The target is a sulfurtransferase from Hahellaceae, or possibly one domain of it. The site is a largely helical surface with adjoining loops, where acidic side chains sit among arginines and a few hydrophobic residues.

Target sequence: MARTEFPTDKEGFLRDTRDWSESVAHELARAGSIELDPPRLKLLVAARDYYDQYGQAPLARSFVRHCQQQDPAVSSMTLMQYFPPSSQAGSSIKQICRIAGLPKPPGCL

The starting antibody Fv: VH: QVQLTESGPGLVAPSQSLSITCTVSGFSLSRQYVHWVRQPPGKGLEWLVVISKKGEKYYNSALKSRLSISKDNSKSQVFLKMNSLQTDDTAMYYCARGPTSLYWGQGTTLTVSS VL: DIELTQSPATLSVTPGDSVSLSCRASQSVRSMLHWYQQKSHESPRLLIKYASFLNSGIPSRFSGSGSGTDFTLSINSVETEDFGMYFCQQARTEPVTFGGGTKLEIK

Backbone model:
């Protein structure tokens, strides 16, 4: 079976954020054993919206505040529910930025 | 609270040069792309140039010989210059924040007329 | 350069009608396509980003679909405030390019 090809770094971050699409997001998520659904896709687009507005990938606190503008129920626990932290996958916000095709967040090595 | 404000001369004679300033607030030029786009009266949008967060510049190839862009991050200002103006350069000139989806300023009108 | 072709050039409708606007790219832009509304004497306003995602504050009667080369903006039950120009924009490659626009006007 053919798969969409897109260059990533060794941690799975897209090398060019303009390669991103919904189908690429599904591939990036699958690499971390996450199946995307509408609420997860909404979070990924919110992360891309943050990047478009501020020119940098979000950190968790800023991202939650950003999401709360449209859905006050969003919290850090919301991020952890949809993108569970682990030693392999990293923090929820790192996973969100990776799957959203954004650059690695500041201070995440 | 993101705001982009264009200011320019309004009226310029043919063959002269244009300088337009885009003053921004609500974001840092060191972390954002700024585009210039123009729209002749009653016509569509024409992209002119972008300056990246690192200061890299990419021009519309048809206009490259007449355009220059620069910025001063500390003053939150982006500068557009265009040489050898002709009447068909008459348009509304916008600056817009990128990188991909655009947030537009209000625009400033340039009329090129004798 | 990626050329974006919008059709139709003009749509004349009555408030309450539902409409679809087409944007076709000369080569794939994946999902890096955005839609703008421009009312008379105003700057463009972002409606839809990444082909299908509604911008904050935009009414839900607007929706977008498509990927690759064929894209659609839909307005379900047009309101009087919706009349104006609609542009698509690709951001897959430089230079950034825009479609020629579709004018939505009252019948």
């Amino acid at each position: 079976m053919a798969r969409t090809e897109f260059p990533t770094d060794k941690e799975g971050f897209l090398r060019d954020t303009r390669d991103w699409s919904e189908s690429v997001a599904h591939e990036l998520a699958r690499a971390g054993s996450i199946e995307l659904d509408p609420p997860r896709l909404k979070l990924l687009v919110a992360a891309r919206d943050y990047y478009d507005q501020y020119g940098q990938a979000p950190l968790a606190r800023s991202f939650v505040r950003h999401c709360q503008q449209q859905d006050p129920a969003v919290s850090s626990m919301t991020l952890m529910q949809y993108f569970p932290p682990s030693s392999q996958a990293g923090s929820s916000i790192k996973q969100i930025c990776r799957i959203a095709g954004l650059p690695k967040p500041p201070g995440c090595l | 609270q993101v705001q982009l404000t264009e200011s320019g001369p309004g009226l310029v004679a043919p063959s002269q040069s244009l300088s337009i300033t885009c003053t921004v607030s609500g974001f840092s030029l060191s972390r954002q792309y700024v585009h210039w786009v123009r729209q002749p009266p009653g016509k569509g949008l024409e992209w002119l140039v972008v300056i990246s967060k690192k200061g890299e510049k990419y021009y519309n190839s048809a206009l490259k010989s007449r355009l220059s862009i620069s910025k001063d991050n500390s003053k939150s200002q982006v500068f557009l210059k265009m040489n050898s103006l002709q009447t068909d350069d008459t348009a509304m000139y916008y600056c817009a924040r990128g990188p991909t989806s655009l947030y537009w300023g209000q625009g400033t009108t340039l009329t090129v007329s004798s | 350069d990626i050329e974006l072709t919008q059709s139709p050039a003009t749509l004349s409708v009555t408030p309450g009608d539902s409409v679809s606007l087409s944007c076709r790219a000369s080569q794939s832009v994946r999902s890096m396509l955005h839609w703008y509304q421009q009312k008379s004497h105003e700057s463009p306003r972002l409606l839809i980003k990444y082909a299908s995602f509604l911008n904050s504050g935009i009414p839900s009667r607007f929706s977008g679909s498509g990927s690759g080369t064929d894209f659609t903006l839909s307005i379900n039950s047009v309101e009087t405030e919706d009349f104006g120009m609609y542009f698509c924009q690709q951001a897959r490659t430089e230079p950034v390019t825009f479609g020629g626009g579709t004018k939505l006007e009252i019948k």

All structures and binding outcomes here come from computation, not measurement. Numbering runs sequentially along each chain. Antibody residues are labelled heavy or light, and unlabelled residues belong to the target.

At the start, the heavy chain's CDR-H1 and CDR-H3 loops cover Tyr51 through Gln56. Light Arg92, light Glu94 and light Lys49 form salt bridges with Asp19, Arg18 and Asp49, respectively. Each trial builds on the best design so far, called the working design.

Trial 1 makes light M32Q in CDR-L1, which is predicted to be neutral. The methionine rests against Arg18. Glutamine keeps that contact, and its amide adds hydrogen bonds to the backbone of Arg18 and Trp20. These bonds may only repay the cost of taking the amide out of water. The mutation is not kept.

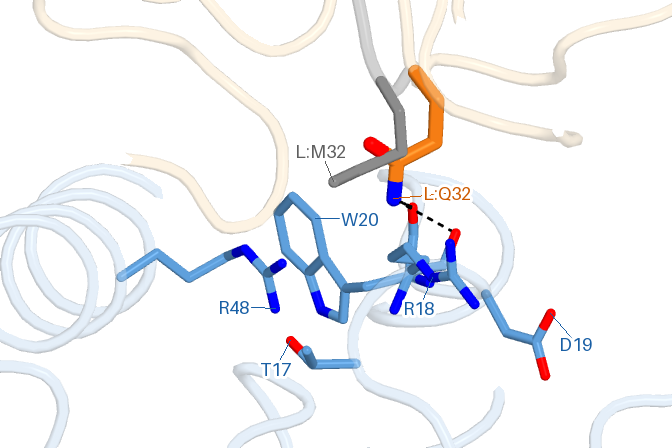
Light M32Q near Arg18, Asp19 and Trp20, with the old side chain gray, the new one orange and target residues blue. In every panel, a dashed line is a polar contact in that particular model; the text follows the consensus of the predictions, so the two can differ.

Trial 2 combines heavy R31Y and Q32L with light Y50F and A91S, and predicted binding is about the same. Light Phe50 still lies against Arg48 but lacks the hydroxyl that bonded to Asp52. Heavy Tyr31 contacts Gln56 without the former hydrogen bond, heavy Leu32 gives up bonds to the Asp52 and Gln53 backbone, and light position 91 only grazes Arg18 either way. Gains elsewhere, including a bond from heavy Tyr103 to Asp49, may compensate. The working design is unchanged.

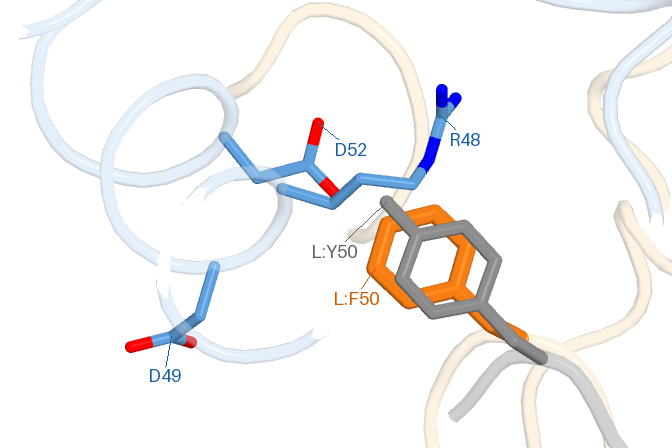
Light Y50F with Arg48, Asp49 and Asp52.

Trial 3, with heavy R31K, G98L and P99L plus light A91L, underperforms in silico and is dropped. Previously, heavy Gly98 brushed Asp52 and heavy Pro99 sat against Tyr51 and Asp52. The variant cannot be placed reliably on the target, so its contacts are unknown. Adjacent leucines might crowd or reshape CDR-H3, but no single mutation can be blamed.

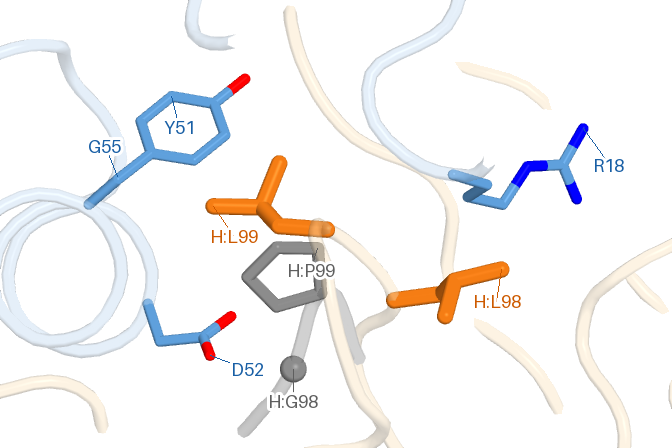
Heavy G98L and P99L with Arg18, Tyr51, Asp52 and Gly55.

In trial 4, heavy Q32L and light K49R leave predicted affinity essentially unchanged. At light framework position 49, arginine preserves lysine's packing and salt bridge with Asp49, as one might expect of another long cation. Heavy Leu32 again loses the backbone bonds, while heavy Phe27 gains contact with Tyr54. Neither mutation carries forward.

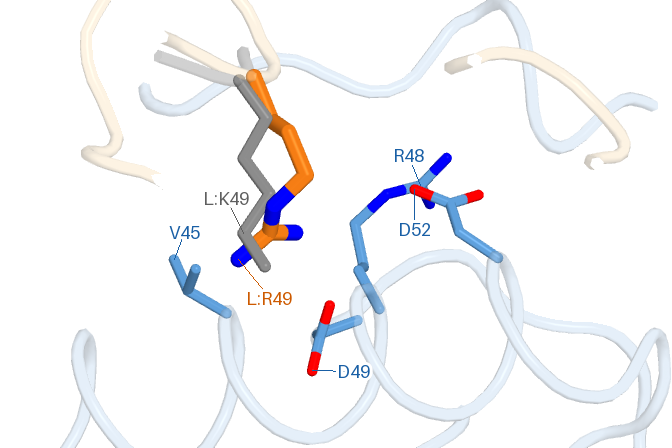
Light K49R with Val45, Arg48, Asp49 and Asp52.

Trial 5 introduces heavy P99R in CDR-H3, and predicted affinity increases. The contacts do not explain this well: proline's packing against Tyr51 and Asp52 gives way to an arginine near Arg18, a normally repulsive pairing. Light Met32 does gain contact with Trp20. Removing proline may free the loop backbone, or the added charge may suit the generally acidic site. This becomes the working design.

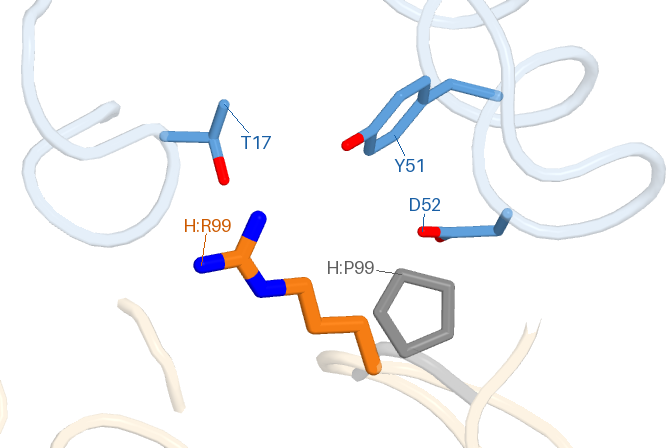
Heavy P99R with Thr17, Tyr51 and Asp52.

Heavy F27Q, in trial 6, is predicted to be neutral. This CDR-H1 residue goes from skimming Gln53 to lying against Tyr54, but heavy Gln32 and heavy Arg97 lose their hydrogen bonds to the Asp52 backbone. The changes plausibly cancel, and the phenylalanine stays.

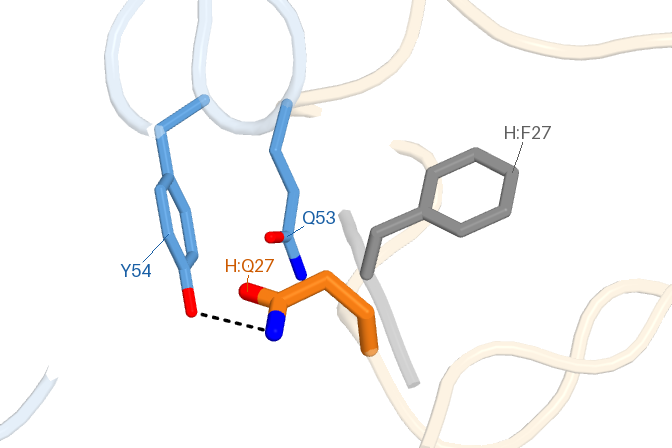
Heavy F27Q with Gln53 and Tyr54, the old binder overlaid on the new pose.

Trial 7 pairs heavy S30T with light F53Y and performs on a par with the working design in silico. Heavy position 30 has no lasting target contact in either form. In CDR-L2, light Phe53 lies against Trp20 and Val45, whereas tyrosine keeps Val45 and trades Trp20 for a hydrogen bond to Glu22. Neither mutation is adopted.

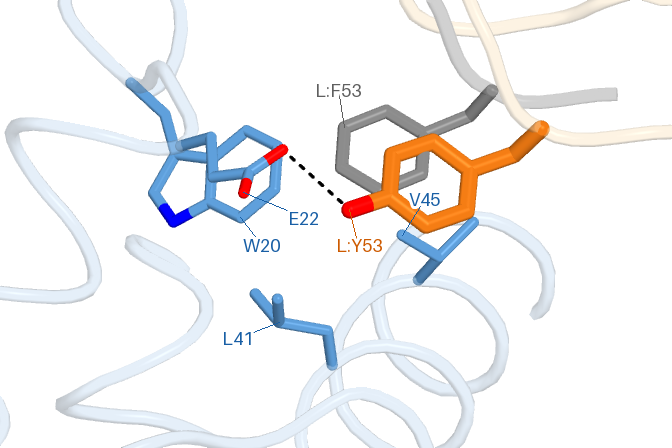
Light F53Y with Trp20, Glu22, Leu41 and Val45.

Trial 8 makes heavy R31K, R99P and S101R along with light F53Y, and predicted binding is weaker. Heavy Arg101 replaces serine's hydrogen bond to Asp52 with salt bridges to Asp49 and Asp52, and light Tyr53 again reaches Glu22. However, heavy Lys31 loses packing against Gly55 and Gln56, and heavy Arg97 loses its bond to the Asp52 backbone. Heavy Pro99, back against Asp52, is a reasonable suspect given trial 5, though it is not isolated here. The set is discarded.

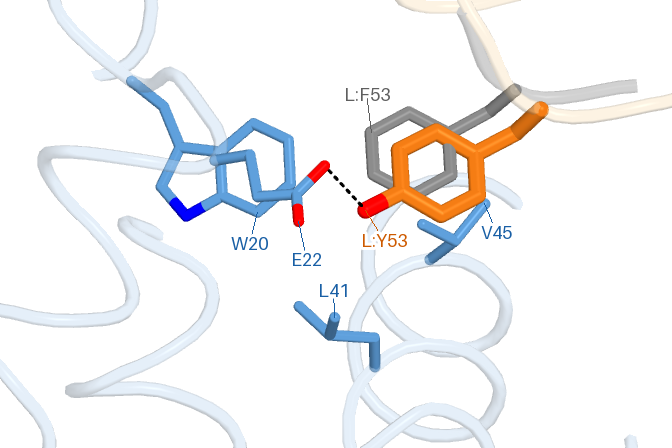
Light F53Y in this combination, with Trp20, Glu22, Leu41 and Val45.

Light F53V and R92N, in trial 9, are together computed to be favorable. The smaller light Val53 touches Glu22 instead of Trp20 and Val45. In CDR-L3, light Asn92 gives up the Asp19 salt bridge and bonds to Arg18 through its own backbone. Meanwhile, heavy Arg99 no longer sits close to Arg18, and its backbone bonds to Asp52. Less positive charge around Arg18 may help the loops settle. Both mutations enter the working design.

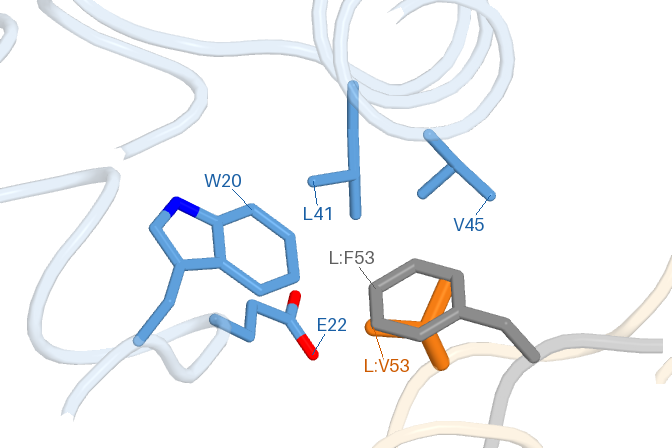
Light F53V with Trp20, Glu22, Leu41 and Val45.

Trial 10 makes light M32F, and predicted affinity decreases sharply. Phenylalanine contacts Arg18 as methionine does, while nearby light Arg30 loses its packing against Asp19. That modest change hardly accounts for the size of the drop, though a rigid ring may fit here less easily than flexible methionine or glutamine. The methionine stays.

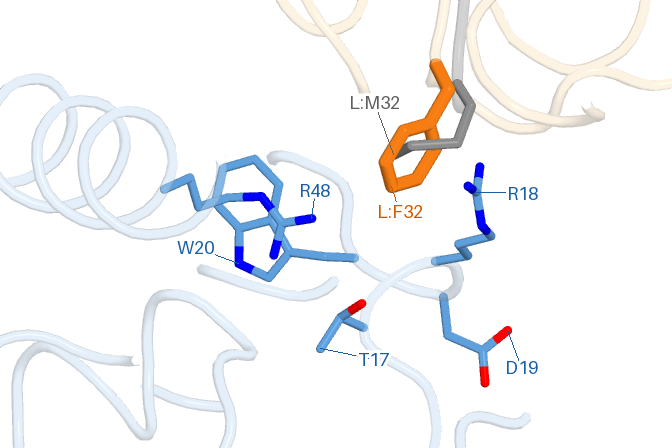
Light M32F with Arg18, Asp19, Trp20 and Arg48.

Trial 11 combines heavy K53N and T100S with light M32Q and N92R, a set predicted to be strongly deleterious. Heavy position 53 loses a glancing contact with Gly55, and heavy position 100 still only brushes Asp52. Light Gln32 bonds to the Arg18 and Trp20 backbone, and light Arg92 exchanges the Arg18 bond for the Asp19 salt bridge. Light Arg30 loses its Asp16 salt bridge and Arg18 packing, so disruption of this patch may contribute. Nothing is kept.

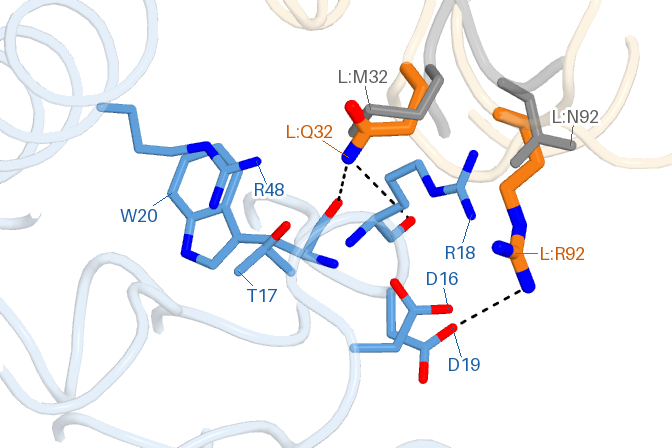
Light M32Q and N92R with Asp16, Arg18, Asp19 and Trp20.

With heavy T100S and light V53Y, trial 12 underperforms by a wide margin in silico. Heavy Ser100 grazes Asp52 just as threonine does, while light Tyr53 replaces valine's Glu22 packing with a hydrogen bond and reaches Val45. Across the interface, heavy Arg99 loses its backbone bond to Asp52. Either the larger ring or the loss of threonine's branching could alter how CDR-H3 sits. Both mutations are dropped.

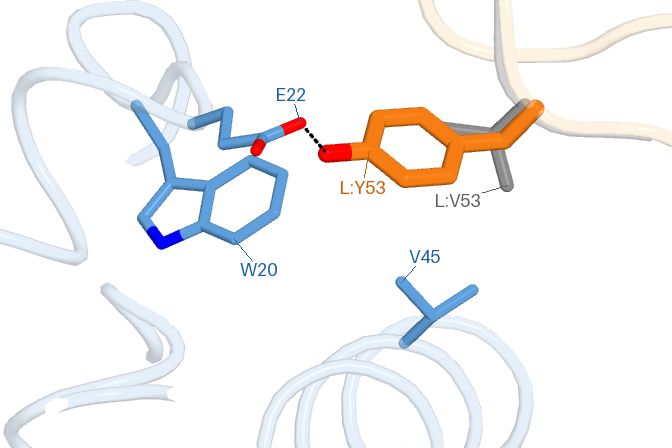
Light V53Y with Trp20, Glu22 and Val45, the old binder overlaid on the new pose.

Trial 13 joins light M32F and N92R, and the pair is computed to be unfavorable. Light Phe32 extends its contact from Arg18 to Trp20 and Arg48, and light Arg92 bridges to Asp19 while bonding to the Arg18 backbone. Light Arg30 again loses its hold on Asp16 and Arg18. The penalty is smaller than for light M32F alone, perhaps because the ring is better accommodated. The working design stands.

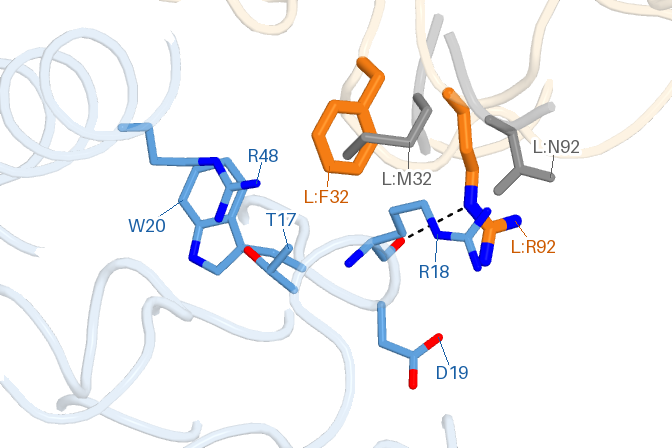
Light M32F and N92R with Arg18, Asp19, Trp20 and Arg48.

Trial 14 makes light N92R alone, and predicted binding is much weaker. The Asp19 salt bridge replaces the backbone bond to Arg18, and the antibody shifts on the target. Heavy Arg31 leaves Tyr54, heavy Gln32 stops packing against Gln53, and heavy Arg99 loses its backbone bond to Asp52. Asparagine is retained: in this background it appears to support a seating of both chains that is worth more than the salt bridge.

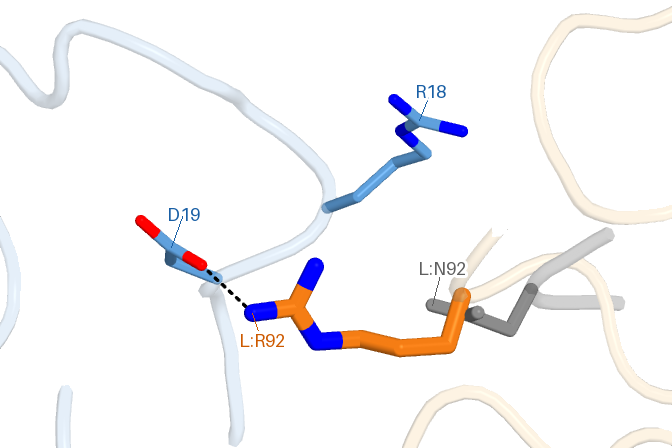
Light N92R with Arg18 and Asp19.

Trial 15 brings heavy R31Q, Q32V and S101T together with light L54P, and it outperforms the working design in silico. Heavy Gln31 keeps the Tyr54 contact, and heavy Val32 lies against Tyr54 as well as Gln53. Heavy position 101, previously without a stable contact, now bonds to Asp52 through its backbone, while light position 54 still makes no lasting contact. Heavy Arg97 and heavy Tyr103 gain bonds to Gln53 and Asp49, though light Tyr50 loses its bond to Arg48. A closer heavy-chain fit is a plausible cause, but the credit belongs to the set, which is kept.

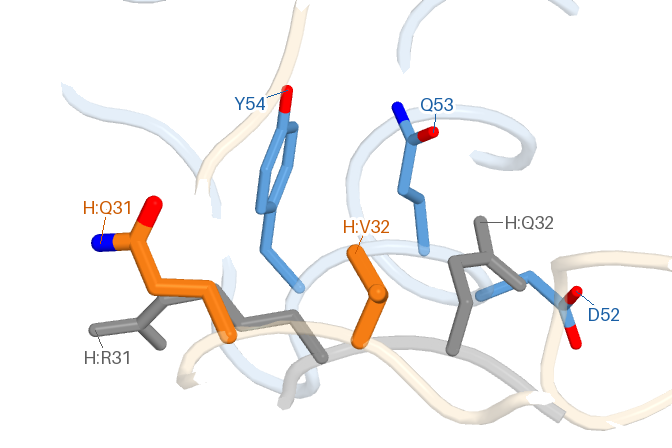
Heavy R31Q and Q32V with Asp52, Gln53 and Tyr54.

This is the best design overall, with predicted binding far stronger than at the start. It carries heavy R31Q, Q32V, P99R and S101T, and light F53V, L54P and R92N.

Final sequence: VH: QVQLTESGPGLVAPSQSLSITCTVSGFSLSQVYVHWVRQPPGKGLEWLVVISKKGEKYYNSALKSRLSISKDNSKSQVFLKMNSLQTDDTAMYYCARGRTTLYWGQGTTLTVSS VL: DIELTQSPATLSVTPGDSVSLSCRASQSVRSMLHWYQQKSHESPRLLIKYASVPNSGIPSRFSGSGSGTDFTLSINSVETEDFGMYFCQQANTEPVTFGGGTKLEIK

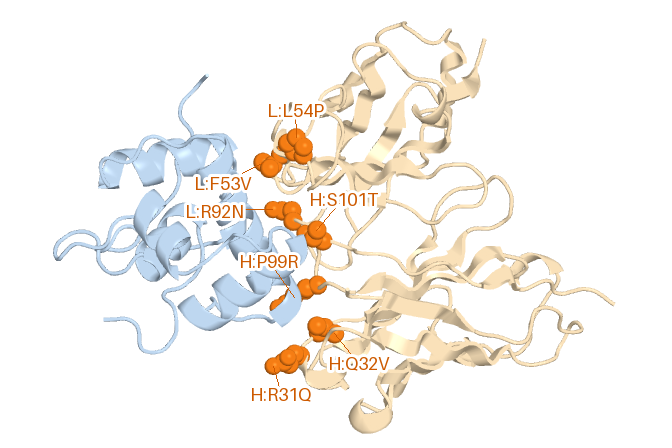
The final complex, with the target pale blue, the binder pale orange and side chains that differ from the start as orange spheres.

The predictions favor a binder that surrounds Asp52 with hydrogen bonds from heavy positions 99 to 101, largely through the backbone, with arginine preferred to proline at heavy 99. Beside that, heavy Gln31 and a compact heavy Val32 cover the Gln53 and Tyr54 patch, supported by polar contacts from heavy Arg97 and heavy Tyr103.

On the light chain, they favor neutral asparagine at light 92 and a flexible side chain at light 32 against Arg18, with light Arg30 pairing with Asp16 and Asp19. A small hydrophobic residue at light 53 fits against Val45, although its contribution is never isolated. They argue against phenylalanine at light 32, a return to arginine at light 92 and, less certainly, paired leucines at heavy 98 and 99. An added salt bridge or hydrogen bond is no guarantee of better predicted affinity here, so judge each by what happens to the rest of the interface.